Side-chain changes in a minibinder against an HTH hxlR-type domain-containing protein

The starting design was a 71-residue, three-helix minibinder with no well-defined position on its target, an HTH hxlR-type domain-containing protein from Actinomycetes. Nothing was measured; all structures and effects on binding were computed.

Target sequence: MPLRTSWSEDNCPIARAADVLGDPWSLLVLREVFMGNNRFDGMKKELRVADNVLSERLRRLGGAGLLIAEPYSAGNRPRKEYVLTGAGTDALPVLHALTVWAQKHTESPSGKSLRIICTTCGTESASGAWCRICGAELTAATTAWNHPKSTENLIQLATAGTPKVQRLTSECMT

Starting binder sequence: NYNRAEFAGLSPAERFQVISERMEAYLAKLSYEELEERLAWYKALAKAEPNSEIVQAGIRLAEKQMEKLAQ

The two are predicted to dock like this:
């Protein structure tokens, strides 16, 4: 009997979810797009991944309906940027569950971690689903991340249909 | 969709009071250095959402706690 290569038609929803999200590159691409790093060269630089691997993962996420590739102008070269769909933004709780699990069960080499901030009340959440202070559900629209590389910048996450994120700083330079 | 069961039946003023008390209790557990970080976060959010009463309360409560720890 051949080895199983797809779970897309399994009755178990965990298996179907794993077919879409069950590899490191798919999860890390979604992380980058949530932070507004949504162009091929930027993702390649951050993830340090081969072109063909990144291209295949973007194609799979697009085919699964999580991302839309949209054209943009970059001088005289055609370029694409990747925008979350509603289904794409609904993967946020999965990324948060991974974050919460990893904070308990893995070690950070730098001692720093991705921090989940409720933008409704400004507190760091220990839960990836709901803010325990104000009761807000943690969606892309109500969540900012404090990334390990930036101590004072909050990144308001990208929402469905918009590629722009907002970096939130106490020193706002217009 | 932000209305969890513990907030059911509360007026807006009652909800704000509960949130403020929880924020104050949370901030009271932080070191001075951690409070400086939280204040920076609240101020960044306030620039993005200047009419947020909750975020403004966060600023006041963080400053109050920092002042208390400095005595």
């Amino acid at each position: 009997m051949p080895l199983r290569t797809s779970w897309s038609e399994d009755n178990c929803p965990i298996a179907r979810a794993a077919d879409v999200l069950g590899d490191p590159w798919s999860l890390l691409v979604l992380r980058e797009v949530f932070m507004g790093n949504n162009r091929f060269d930027g993702m390649k630089k951050e993830l340090r991944v081969a072109d063909n691997v990144l291209s295949e993962r973007l194609r799979r996420l697009g085919g699964a309906g999580l991302l839309i590739a949209e054209p943009y102008s970059a001088g005289n070269r055609p370029r694409k940027e990747y925008v979350l769909t509603g289904a794409g933004t609904d993967a946020l709780p999965v990324l948060h569950a991974l974050t919460v699990w990893a904070q308990k069960h893995t070690e950070s080499p730098s001692g720093k971690s991705l921090r989940i901030i409720c933008t409704t009340c400004g507190t760091e959440s220990a839960s990836g689903a709901w803010c325990r202070i104000c009761g807000a559900e943690l969606t892309a629209a109500t969540t900012a991340w404090n990334h390990p590389k930036s101590t004072e910048n909050l990144i308001q996450l990208a929402t469905a249909g918009t590629p722009k994120v907002q970096r939130l700083t106490s020193e706002c330079m217009t | 969709n932000y209305n969890r069961a513990e907030f059911a039946g509360l007026s807006p003023a009652e909800r704000f009071q509960v949130i403020s008390e929880r924020m104050e209790a949370y901030l009271a557990k932080l070191s001075y250095e951690e409070l400086e970080e939280r204040l920076a976060w609240y101020k960044a959010l306030a620039k993005a959402e200047p009419n947020s009463e909750i975020v403004q309360a966060g600023i006041r409560l963080a400053e109050k706690q920092m002042e208390k720890l400095a005595q």

The first design combined Y26E in helix 1 with V55L in helix 3; neither original residue had contacts that could be assigned. The predicted effect on affinity was beneficial, and this design became the running best. The binder now settled into place, with E26 forming a salt bridge to target R132 and L55 resting against target C121. Charge pairing, a longer nonpolar side chain or both may have anchored it.

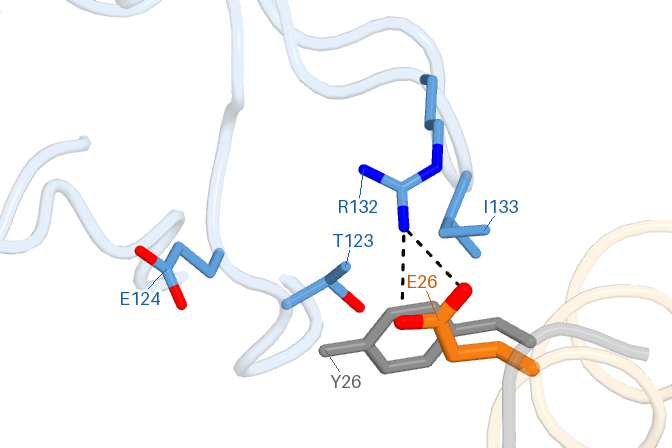
Y26E near target T123, E124, R132 and I133, with the old side chain gray, the new one orange and target residues blue. Throughout, dashed lines are the polar contacts of just the one model drawn; the text counts only contacts that most of the models share.

W41K replaced a helix 2 tryptophan that lay against target R115, I117, N146 and L154. In silico, affinity declined steeply relative to the running best, and W41 was kept. The variant could not be placed reliably. Lysine probably could not cover the surface occupied by the broad ring, and it brought a positive charge toward target R115.

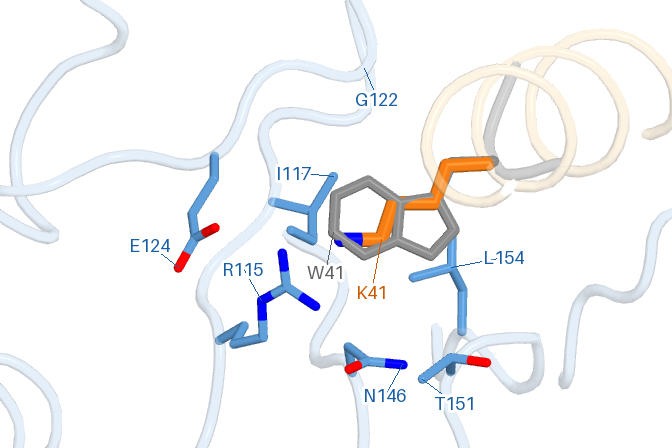
W41K, laid onto the earlier design's pose, with target R115, I117, N146 and L154.

F7L and R22Y were tried together. Loop residue F7 had touched target C134, while R22 in helix 1 had leaned on target I133 and hydrogen-bonded to its backbone. The modelled complex appeared less stable than the running best, and both changes were dropped. Each new residue kept its packing partner, and binder N3 gained packing and a backbone hydrogen bond with target R132. The hydrogen bond from position 22 disappeared, however, which may have outweighed those gains.

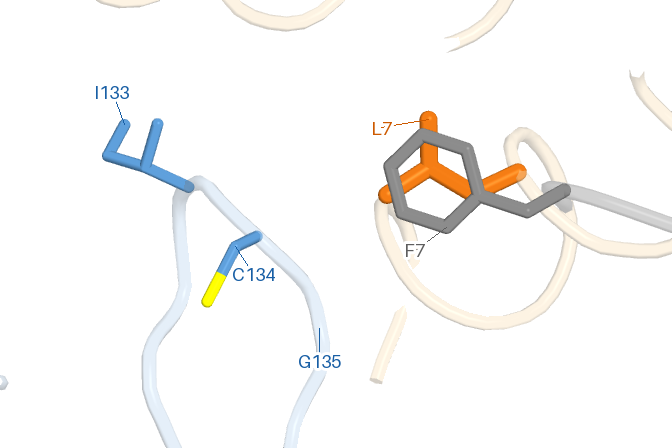
F7L beside target I133, C134 and G135.

The next design paired I19L in helix 1 with A44L in helix 2. I19 had contacted target C134, and A44 target L168 and T169. The computed effect on affinity was detrimental, so neither was retained. L19 shifted to target I133 and L44 additionally reached target L154 and M173, but binder W41 lost target N146 and binder I54 lost target C121. Extra bulk at position 44 may have wedged other parts of the interface apart.

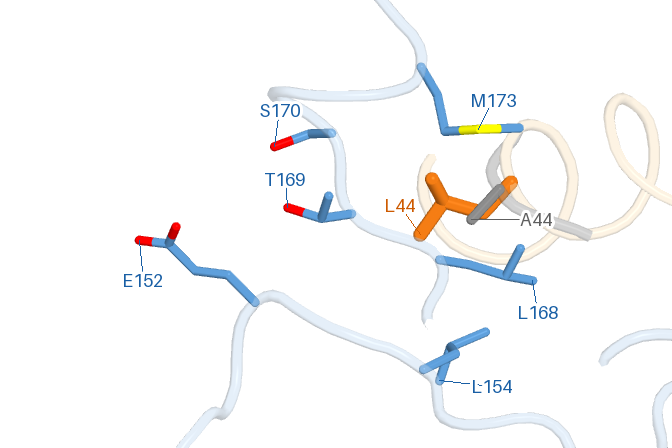
A44L among target L154, L168, T169 and M173.

S52T altered a loop serine that grazed target T120, and the accompanying L55E replaced the leucine on target C121. Predicted affinity fell far below that of the running best, and the pair was discarded. No dependable binding arrangement remained. A carboxylate at a nonpolar contact was the likelier cause, since burying a charge is costly, although S52T was not tested separately.

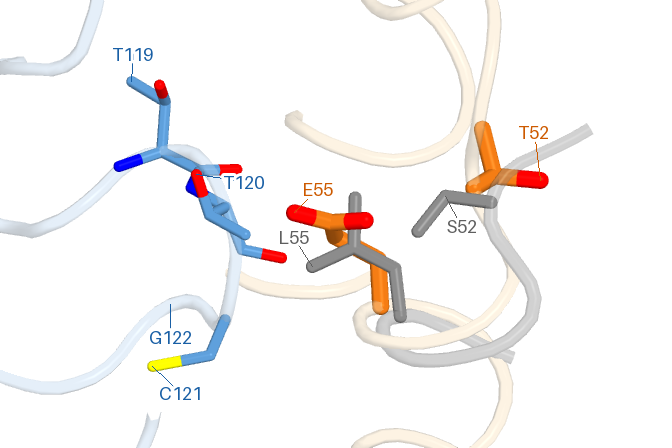
L55E and S52T, laid onto the earlier design's pose, with target T119, T120, C121 and G122.

R22I and K47Y removed two long, basic side chains. R22 had engaged target I133, and K47 in helix 2 target S170, each through packing and a hydrogen bond to the backbone. With these changes the modelled complex appeared less stable, and the running best stood. I22 still touched target I133, Y47 moved to target M173, and binder L55 picked up target T120. Both hydrogen bonds were gone, and the new packing apparently did not compensate.

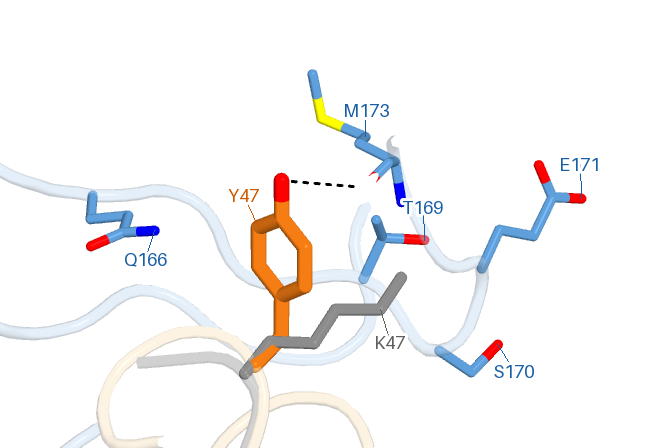
K47Y near target T169, S170 and M173.

E26H and L55V changed the residues that paired with target R132 and rested on target C121, respectively. The expected effect on affinity was strongly detrimental, and E26 and L55 stayed. The binder's position became uncertain again, plausibly because histidine offers no negative charge and valine has less reach. The two effects could not be separated.

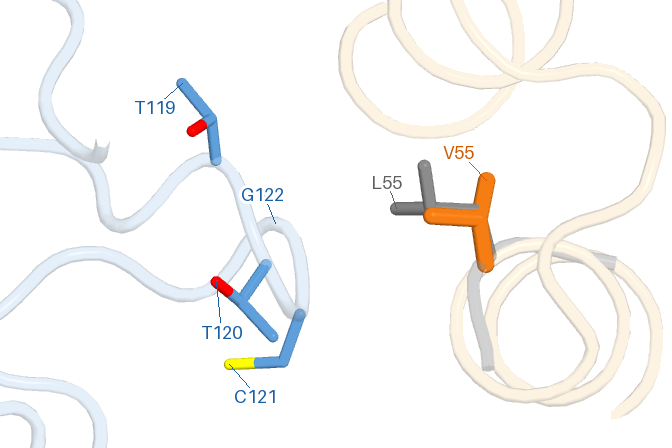
L55V beside target T119, T120, C121 and G122.

I54L reshaped a helix 3 side chain in contact with target C121. In silico, affinity was on par with the running best, which kept I54. L54 only brushed target T120. Elsewhere, binder Y42 gained a hydrogen bond to the target C121 backbone and E26 met target I133, while R22 lost its hydrogen bond and R38 approached the like-charged target R115. These shifts may have roughly cancelled.

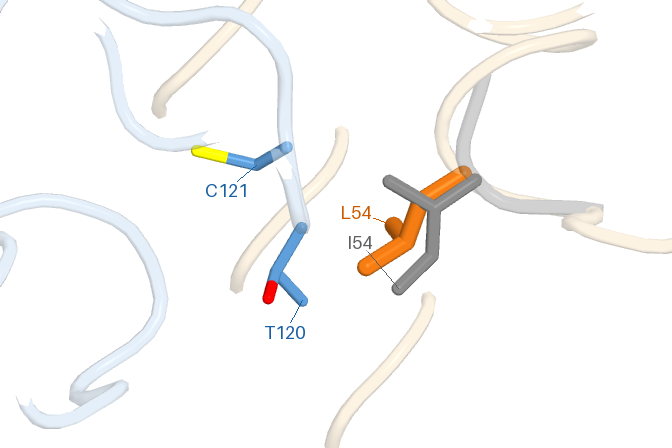
I54L next to target T120 and C121.

K43E and A44G changed neighbours in helix 2, where K43 had touched target S170 and A44 target L168 and T169. The computed complex appeared less stable than the running best, and neither change was adopted. The variant had no trustworthy placement. Glycine removes a packing methyl group and tends to loosen helices, but the charge reversal could also have contributed.

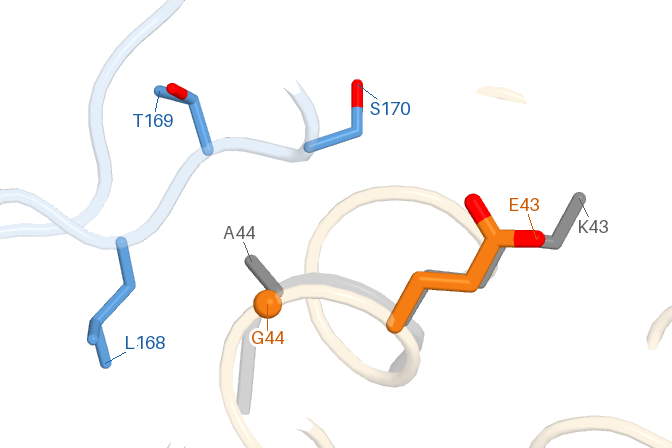
A44G and K43E with target L168, T169 and S170.

E49Q neutralized a loop glutamate that had no lasting contact with the target. The predicted effect on affinity was strongly beneficial, and the variant became the running best. Q49 hydrogen-bonded to the backbone of target T119. An amide can donate a hydrogen bond where a carboxylate cannot, which may explain the gain. Further away, binder N3 met target W130, F7 met target G135, and the R22 hydrogen bond moved from the backbone of target I133 to that of R132.

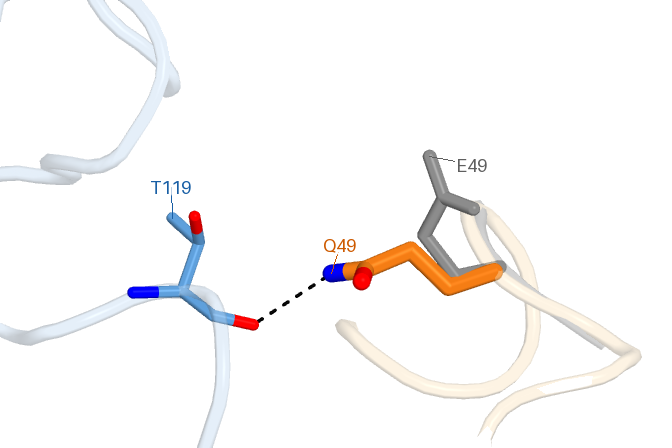
E49Q beside target T119.

E37N and A48L followed, both in helix 2. E37 had formed a salt bridge with target R115, and A48 had skimmed target Q166 and L168. Modelled affinity declined sharply relative to the running best, and both were set aside. L48 lay against target L168, but N37 hardly reached target R115 or S170. Binder E26 exchanged its salt bridge with target R132 for contact with target I133, and binder R38 drew close to target R115. Lost charge pairing and added repulsion were plausible causes, as was bulk at position 48.

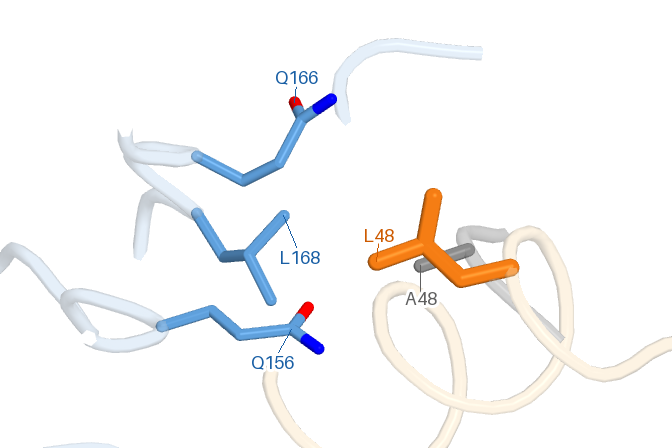
A48L near target Q156, Q166 and L168.

E37L replaced the same partner of target R115, this time alongside R38F, whose arginine had only glancing contact with target G122, T123 and E124. The predicted complex appeared more stable than the running best, and both changes were carried forward. L37 lay against target E152, and F38 against target R115 and E124. Binder E34 took over the salt bridge to target R115, W41 hydrogen-bonded to the target E152 backbone, and E26 touched target I133, although N3 left target W130. E37 was probably dispensable here because another acid stood in for it and a ring replaced the neighbouring positive charge.

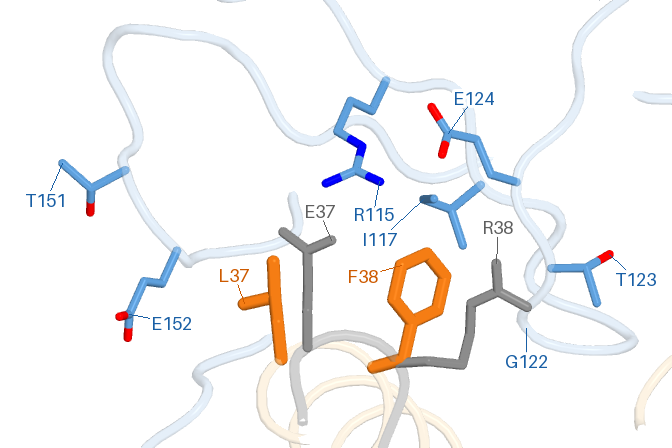
R38F and E37L with target R115, E124 and E152.

Y2S shortened a residue in the N-terminal loop that only lightly touched target W130. No effect on affinity was expected from the computation, and Y2 remained. S2 made no persistent target contact, suggesting that this position contributed little.

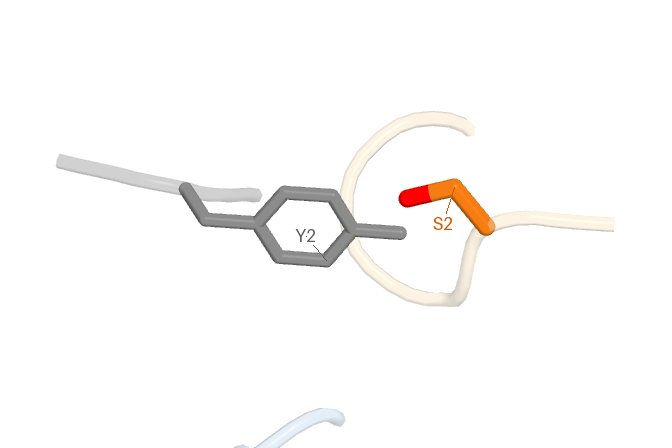
Y2S, with the old binder laid onto the new pose and no target residue close enough to draw.

L37E and L55V restored two starting residues in place of leucines that contacted target E152 and C121, respectively. In silico, affinity dropped far below that of the running best, so both leucines were kept. E37 regained the salt bridge to target R115 as binder E34 lost it, and V55 merely grazed target T119 and T120. The design seemed to have given up packing for no net gain in charge pairing.

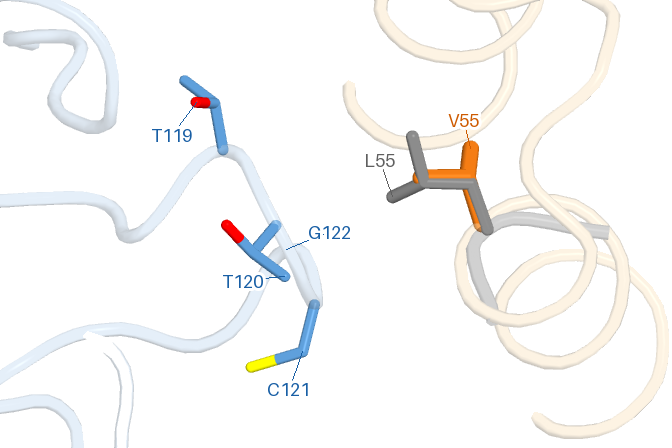
L55V with target T119, T120, C121 and G122.

F38Y added a hydroxyl to the ring lying against target R115 and E124. Carrying it, the modelled complex appeared less stable than the running best, and F38 was retained. Y38 contacted target T123 instead, while binder L37 and W41 both lost their interactions with target E152. Accommodating the polar group probably displaced the ring and disturbed its neighbours.

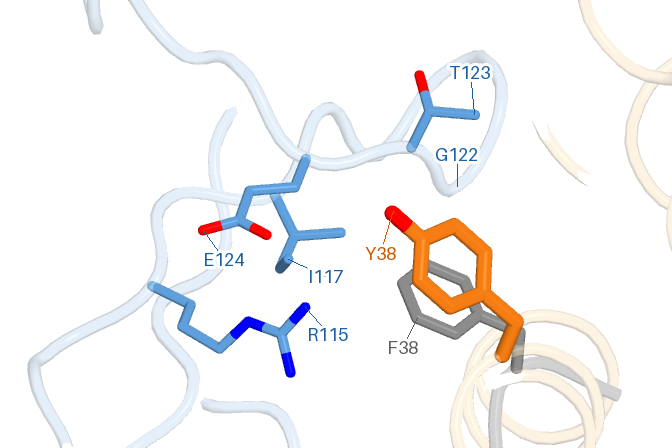
F38Y among target R115, T123 and E124.

A48K lengthened the alanine that sat just within reach of target Q166 and L168. The predicted effect on affinity was detrimental, and A48 stayed. K48 made contact with target L168 and no losses were seen elsewhere, so the contacts did not explain the decline.

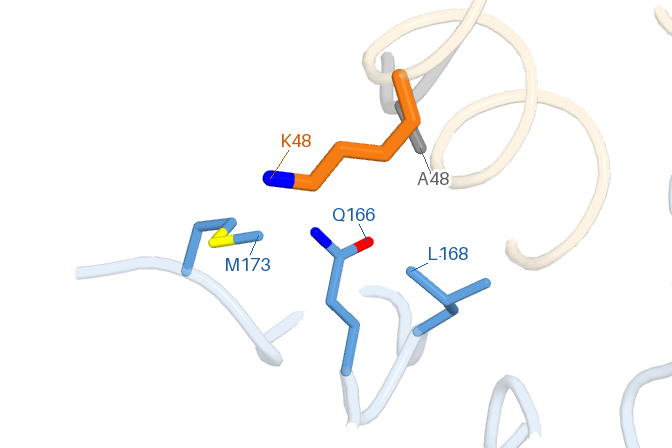
A48K near target Q166, L168 and M173.

The best design overall carried Y26E, E37L, R38F, E49Q and V55L. It was predicted to bind far better than the starting design, through a confidently modelled interface.

Final binder sequence: NYNRAEFAGLSPAERFQVISERMEAELAKLSYEELELFLAWYKALAKAQPNSEILQAGIRLAEKQMEKLAQ

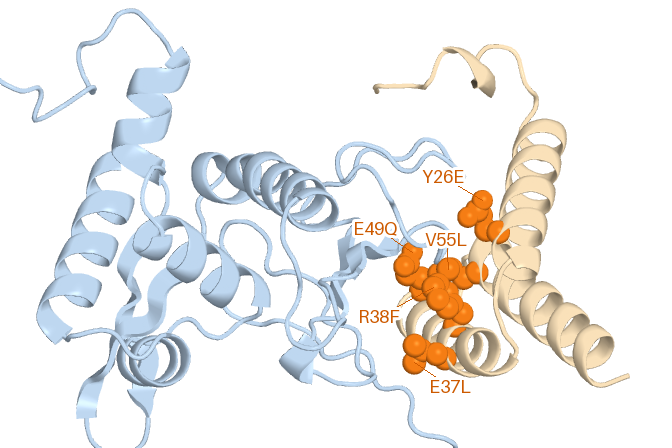
The final complex, with the target pale blue, the binder pale orange and side chains that differ from the start shown as orange spheres.

For this target, the predictions favored a largely nonpolar face on binder helix 2. Its centre was W41, spanning target R115, I117, N146 and L154. Around it, L37 met target E152, F38 met target R115 and E124, and L45 met target T119, L154 and L168, while the small A40 and A44 fitted against target S170 and L168. Binder E34 supplied a negative charge for target R115. The target loop from T119 to G122 was best matched by aliphatic I54 and L55, together with hydrogen bonds to its backbone from binder Y42 and Q49. Along the target loop from W130 to G135, binder R22 supplied a hydrogen bond to the backbone, and R4, F7, I19 and E26 supplied packing; the earlier salt bridge from E26 was not among the final contacts.

The predictions disfavored lysine at binder positions 41 and 48 and tyrosine at 38, each tested alone. On the less direct evidence of paired changes, they also disfavored valine or glutamate at 55, glycine or leucine at 44, leucine at 48, replacing R22, and leaving target R115 without an acidic partner. Serine at binder position 2 and leucine at 54 were tolerated without predicted gain.